Interviewer: The target is YcgZ, a two-component-system connector protein. What are the starting sequences?

Designer: The target, or possibly one domain of it, is: MRQSEFSKSKMGDALFLLNNVPALSQDETMGQIVVEILRAGENLNRREILKKLVGRIELAASAEDVKHFEQLILVVLKSEL
The 65-residue starting binder is: SSSRAEEIVEALEEIVKLAEEYKKSSSKEEKKALLKKIERIFEKYGGFVKRVFKELLKEFLKEEQ

Co-folded model of the target and the binder:
């Protein structure tokens, strides 16, 4: 008898629900980054924001998160054009 | 870690600068040289730097009047 079959089914349901939690908006992510920079005592500037976004891409677990952070990098880079 | 992020940010900013120079140039030879510089950055940093640049280039082409 396979004891883990029901556990795997419940784990699949939990992972599905976690994957369907609404993602942060662009404004919410930028707000988090600004707070991180200020609480670290670092200067709030464009370069520090880009460094945080690059770091989040490197730690991202999903393609959707990577795309989210890439779009924010584009917003920051385009603001200089 | 933080050193790598700083290098990648420098590469992103350099690509923006080179793309702006490409847009302003009227010389085919200068444009060729600028593309070679961009290509070398892509080879060094790869994947998402190249993806970000491709999206920036699309925006540059849309902004022509």
Nobody has measured binding here; the structures and effects we discuss are all computed by a structure prediction model.

Interviewer: How would you characterise the impact of I8→F/E55→M on the bound state? One swap is in the binder's first helix, the other in its third.

Designer: The bound state is predicted to be destabilised, so the parent sequence stays as it was. I8→F enlarges a greasy side chain, while E55→M trades a negative charge for a greasy one. Neither the parent sequence nor this design is placed reliably on the target, so there are no contacts to explain the loss, and the two swaps can't be separated.

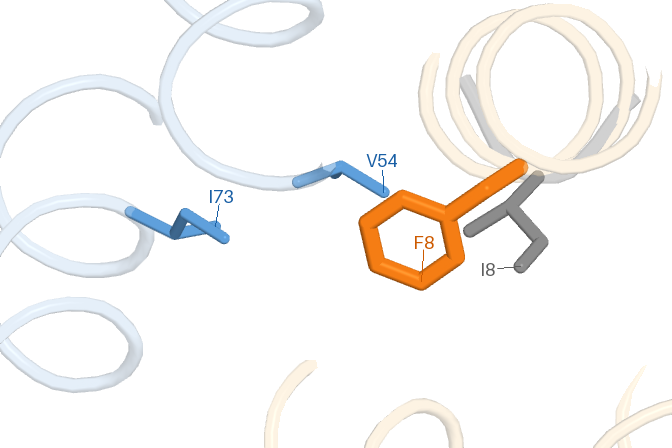
I8→F on the binder, with the old side chain in gray, the new one in orange, and target residues V54 and I73 in blue. The close-ups each come from a single predicted structure, whose polar contacts are dashed; the discussion ignores those that don't recur across predictions.

Interviewer: Should I prioritize E6→R, also in helix 1, when choosing which binders to make?

Designer: No, deprioritize it; binding is predicted to fall, and the parent sequence is kept. The swap reverses the charge at position 6, from negative to positive. That could hurt if the residue faces a basic part of the target, but the model still gives no dependable placement, so this is only a possibility.

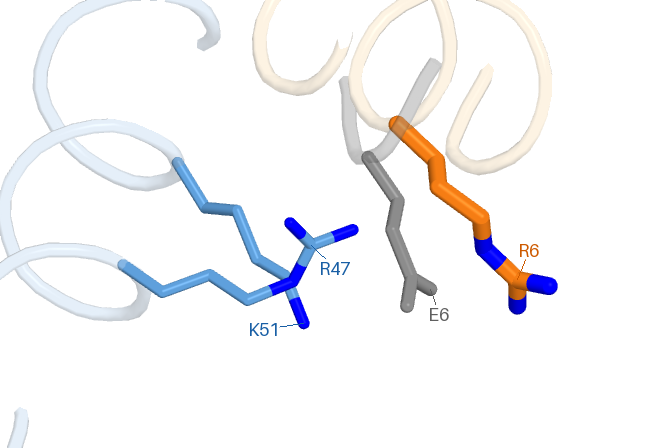
E6→R on the binder, shown with target residues R47 and K51.

Interviewer: Would one anticipate the V9→W variant to bind the target less well than the parent sequence?

Designer: Yes, weaker binding is predicted, and the swap is dropped. V9 is a small, greasy residue in helix 1, and tryptophan is far bulkier. Size may be the problem, but with the binder's position unsettled both before and after, the contacts can't confirm it.

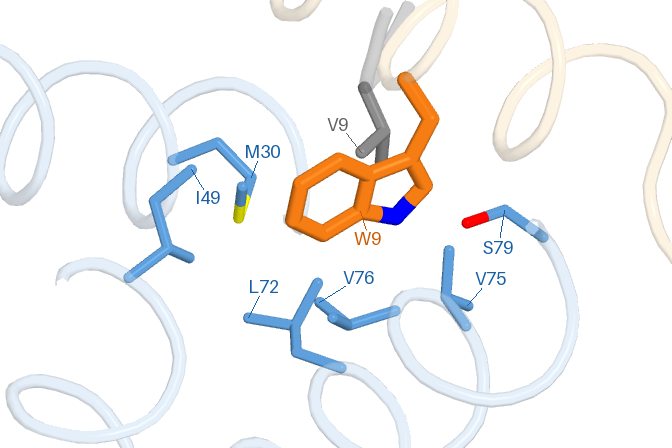
V9→W on the binder, with target residues including I49, L72 and V76.

Interviewer: Which direction does binding move with L12→F/V16→L, two swaps in helix 1?

Designer: Upward, by a large predicted margin, and this design becomes the parent sequence. The model now places the binder with confidence. F12 lies against the target's I73 and L77, and L16 also meets L77. Both swaps add greasy bulk, which probably suits this greasy patch. Since they arrive together, neither can claim the gain alone.

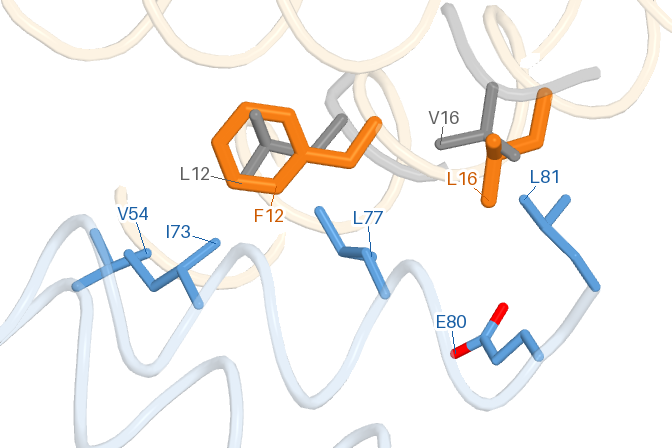
L12→F and V16→L on the binder, beside target residues I73, L77 and L81.

Interviewer: Consider A5→P/R51→Y, in helices 1 and 3. Does it raise, lower, or preserve binding to the target?

Designer: Lowers it, and by a lot, according to the prediction. The parent sequence doesn't change. There, A5 touches the target's K51 and V54, and R51 forms a salt bridge with the target's E70. In the new design the confident placement is gone, and those contacts with it. Proline can disturb a helix, and tyrosine can't replace arginine's positive charge, so either swap could be responsible.

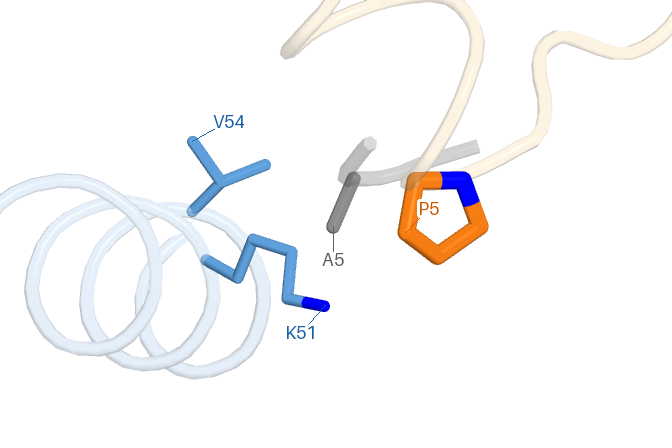
A5→P on the binder, shown with target residues K51 and V54.

Interviewer: How would you characterise the impact of S3→P, near the start of helix 1, on the bound state?

Designer: The bound state is predicted to be stabilised, and the swap is carried forward. Residue 3 has no lasting contact with the target as serine or as proline, so any benefit is indirect. Elsewhere, the binder's S1 now meets the target's K51 and L16 reaches L81, while V52 lets go of L74. Proline is often well tolerated at the beginning of a helix, which may help here.

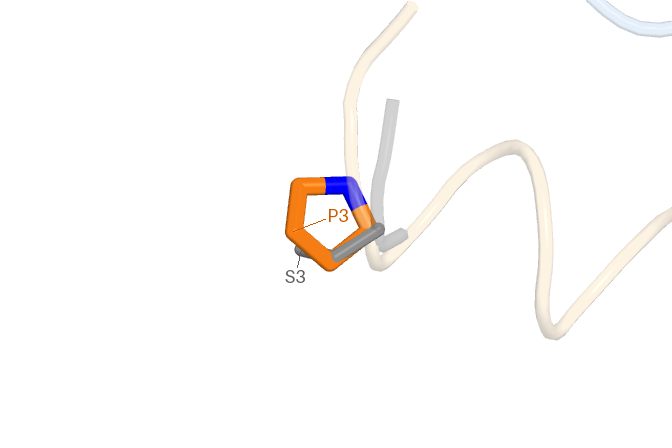
S3→P on the binder, at a position with no target residue close by.

Interviewer: Should I prioritize L56→I, in helix 3, when choosing which binders to make?

Designer: No particular reason; predicted binding is about the same, and the parent sequence keeps its leucine. L56 sits against the target's L74 and L77. Isoleucine holds on to L77 but loses L74, while R4 of the binder picks up a contact with the target's E58. Both side chains are greasy and equal in size, which probably explains why so little changes.

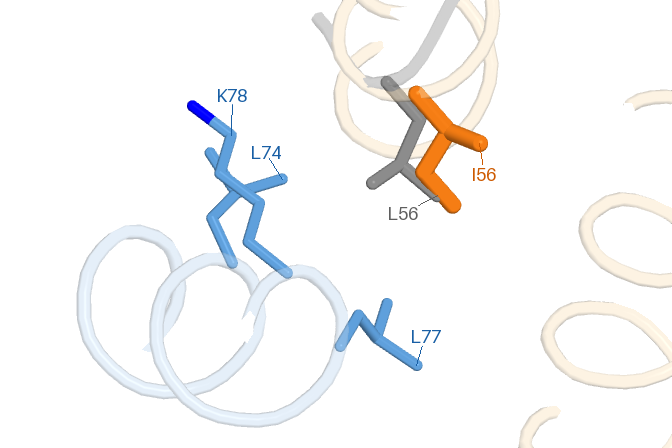
L56→I on the binder, beside target residues L74, L77 and K78.

Interviewer: Would one anticipate the V9→Y/E59→D variant to bind the target less well than the parent sequence? The swaps are in helices 1 and 3.

Designer: Yes, far weaker binding is predicted, so neither swap is kept. In the parent sequence, V9 rests on the target's L50 and K51, and E59 pairs its negative charge with the target's K78. The new design has no reliable placement, so neither contact can be seen. Tyrosine may be too big for the space valine fills, and aspartate, though still negative, is shorter than glutamate. The design doesn't show which swap matters more.

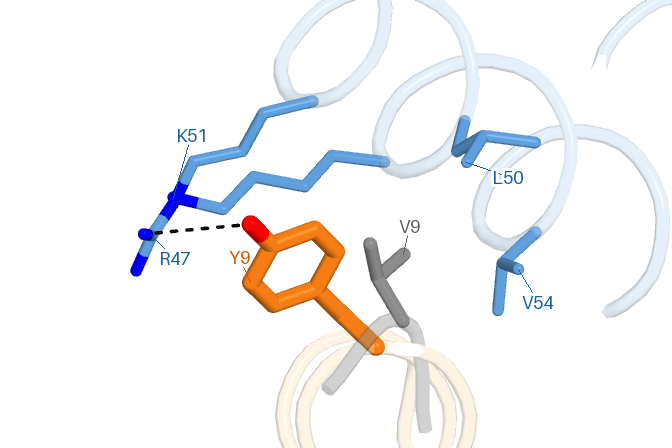
V9→Y on the binder, with target residues R47, L50, K51 and V54.

Interviewer: Which direction does binding move with F48→Y/R51→K, both in helix 3?

Designer: Downward, in the prediction, and the parent sequence stands. F48 touches the target's V54, I57 and E70. Tyrosine keeps I57, gives up V54 and E70, and gains a hydrogen bond to E58. K51 of the binder preserves the salt bridge to the target's E70. The binder's V9 and V52 even pick up contacts, with R47 and L74. One possible cost is phenylalanine's lost contact with greasy V54, but the paired swaps leave that unsettled.

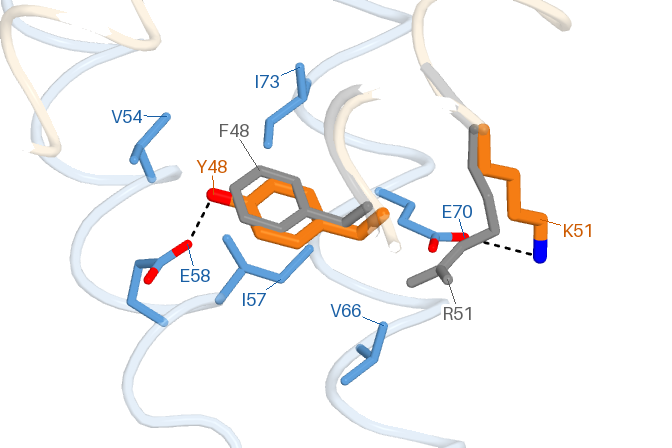
F48→Y and R51→K on the binder, shown with target residues V54, I57, E58 and E70.

Interviewer: Consider E20→K/E55→Q, in helices 1 and 3. Does it raise, lower, or preserve binding to the target?

Designer: Raises it, the model predicts, and both swaps join the parent sequence. E20 had no steady partner, whereas K20 forms a salt bridge with the target's E80. Position 55 touches the target's L74 either way. Around them, V9 and E13 of the binder gain contact with R47, A19 gains L81, and E13 no longer sits near the like-charged E80. Some contacts are lost, E6 with K51 and V52 with I73. The new pairing of opposite charges at position 20 is a likely contributor, though E55→Q could have helped too.

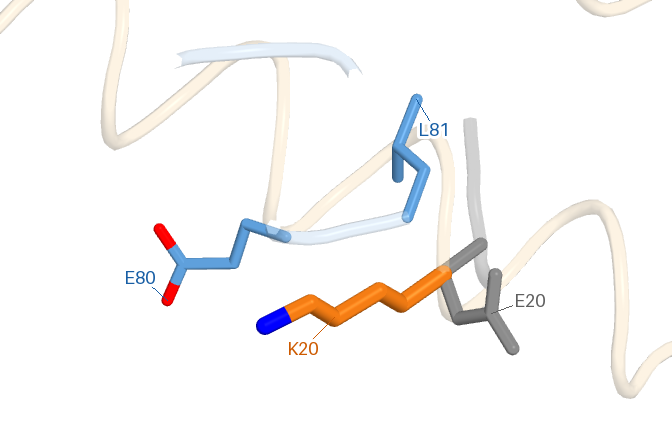
E20→K on the binder, beside target residues E80 and L81.

Interviewer: How would you characterise the impact of V52→L, in helix 3, on the bound state?

Designer: The bound state is predicted to be strongly destabilised, and valine stays. That's surprising at the position itself: V52 touches the target's E70 and L74, and leucine keeps both while adding I73. The losses are in helix 1, where E13 leaves R47, A19 leaves L81, and K23 loses its hydrogen bond to the backbone of L81. Perhaps the larger side chain shifts the binder enough to cost those contacts.

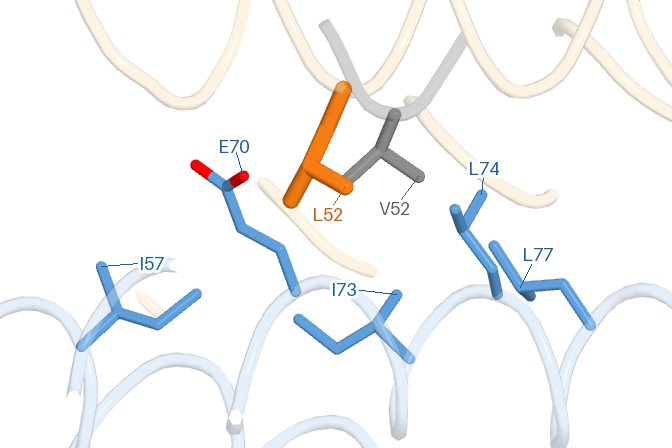
V52→L on the binder, with target residues E70, I73 and L74.

Interviewer: Should I prioritize R4→K/E6→Q, two swaps in helix 1, when choosing which binders to make?

Designer: No, deprioritize it; binding is predicted to fall sharply, and the parent sequence remains. Position 4 makes only a glancing contact with the target's E58, as arginine or as lysine. E6 has a salt bridge with the target's K51, which glutamine replaces with a hydrogen bond. A19 also loses L81. Removing the negative charge opposite a lysine is a plausible cause, but R4→K can't be ruled out.

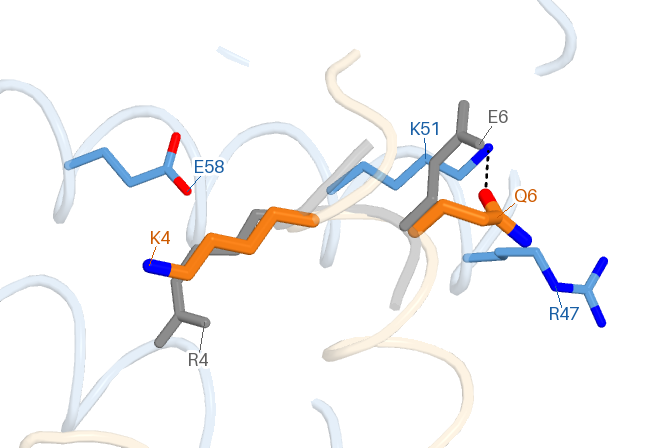
R4→K and E6→Q on the binder, shown with target residues K51 and E58.

Interviewer: Would one anticipate the E64→N variant to bind the target less well than the parent sequence? This one is in the loop at the binder's tail.

Designer: No; better binding is predicted, and the swap is carried forward. Residue 64 has no steady contact with the target before or after. The only change noted is that the binder's E6 now also rests against K51, to which it was already salt-bridged. The swap removes a negative charge, but the contacts don't explain why that should help.

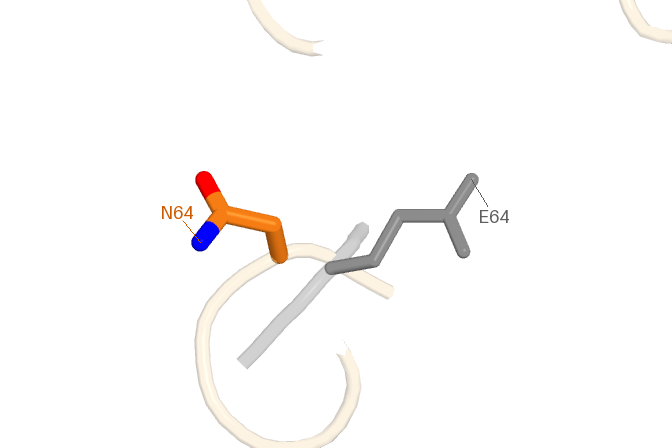
E64→N on the binder, where no target residue lies nearby.

Interviewer: Which direction does binding move with F12→L, in helix 1?

Designer: Downward, with a large predicted loss, so the parent sequence keeps phenylalanine. F12 touches the target's I73 and L77; leucine reaches only L77. Nearby, L16 and A19 both lose L81, and K20 has less contact with E80. Leucine is greasy but smaller, so it probably fills this patch less well. This swap comes alone, so here the loss does belong to position 12.

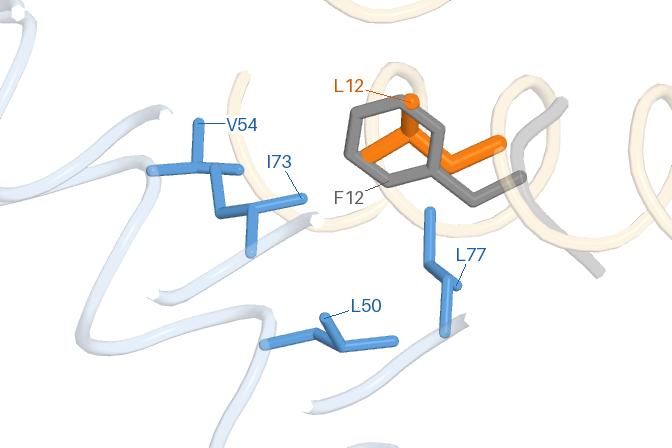
F12→L on the binder, beside target residues V54, I73 and L77.

Interviewer: Consider A33→E/F48→S, in helices 2 and 3. Does it raise, lower, or preserve binding to the target?

Designer: Preserves it, more or less, in the prediction, and the parent sequence is unchanged. Residue 33 has no steady target contact either way. At position 48, serine loses the target's V54, keeps I57 and E70, and adds a hydrogen bond to E70. V52 also gains I73. Those gains may offset the lost aromatic bulk, though A33→E could be masking an effect.

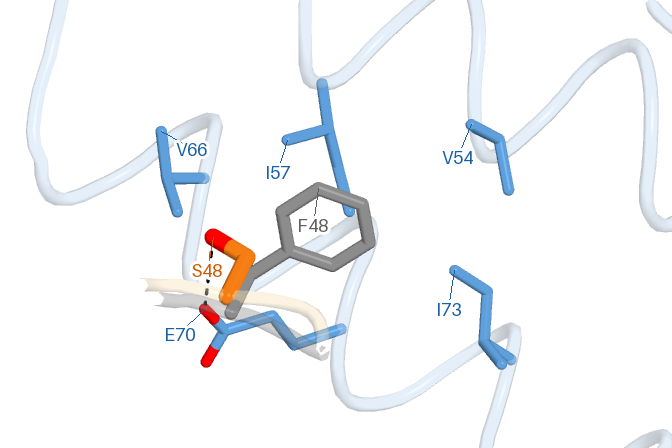
F48→S on the binder, with target residues V54, I57 and E70.

Interviewer: How would you characterise the impact of V52→I, in helix 3, on the bound state?

Designer: The bound state is predicted to be destabilised, and valine is retained. Isoleucine keeps the target's E70 and adds I73, yet the same three helix 1 contacts disappear as with leucine: E13 with R47, A19 with L81, and K23 with the backbone of L81. Again, extra bulk at 52 may disturb the fit elsewhere.

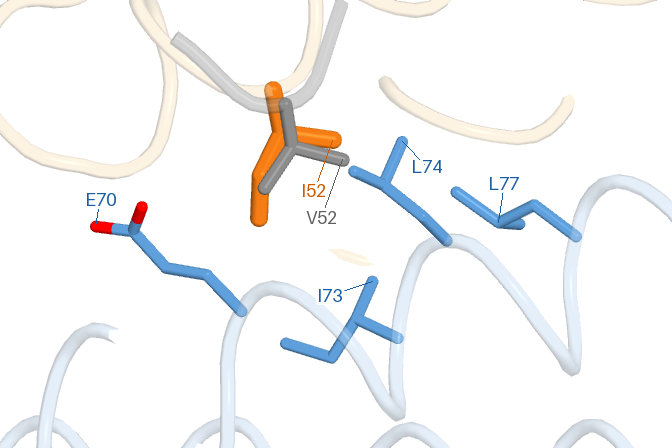
V52→I on the binder, shown with target residues E70, I73 and L74.

Interviewer: Which design is the overall best?

Designer: The one with E64→N, which also carries L12→F, V16→L, S3→P, E20→K and E55→Q. It is predicted to bind far better than the starting binder.
The best binder is: SSPRAEEIVEAFEEILKLAKEYKKSSSKEEKKALLKKIERIFEKYGGFVKRVFKQLLKEFLKENQ

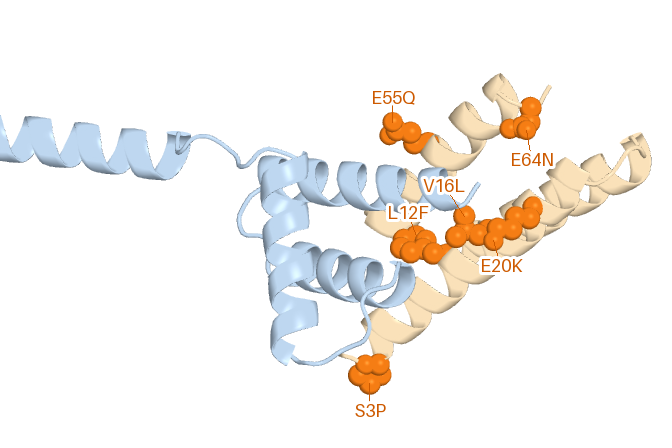
The whole complex, with the target in pale blue, the binder in pale orange, and side chains that differ from the start as orange spheres.

Interviewer: So what does this target want from a binder?

Designer: The predictions favor a greasy core ringed by matched charges. In the core, the binder's F12, L16 and L56 cover the target's I73, L74, L77 and L81. Position 12 has the clearest preference, for a large aromatic side chain. Position 56 accepts leucine or isoleucine.

Around that core, the predictions favor negative side chains at 6, 10 and 13 to meet the target's K51 and R47, and at 59 to meet K78. They favor positive ones at 4, 20 and 51, facing E58, E80 and E70. Position 6 has the most support: both swaps that removed its negative charge did worse, though one came with R4→K.

What to avoid is mostly bulk in the wrong place. Valine is favored at 52, where leucine and isoleucine each did worse alone. It also looks best at 9, where tryptophan lost ground alone and tyrosine did so alongside E59→D. Proline seems acceptable at 3 but risky at 5, although that second case included R51→Y. Position 48 stays open: phenylalanine makes good contacts, yet serine, tried together with A33→E, did about as well.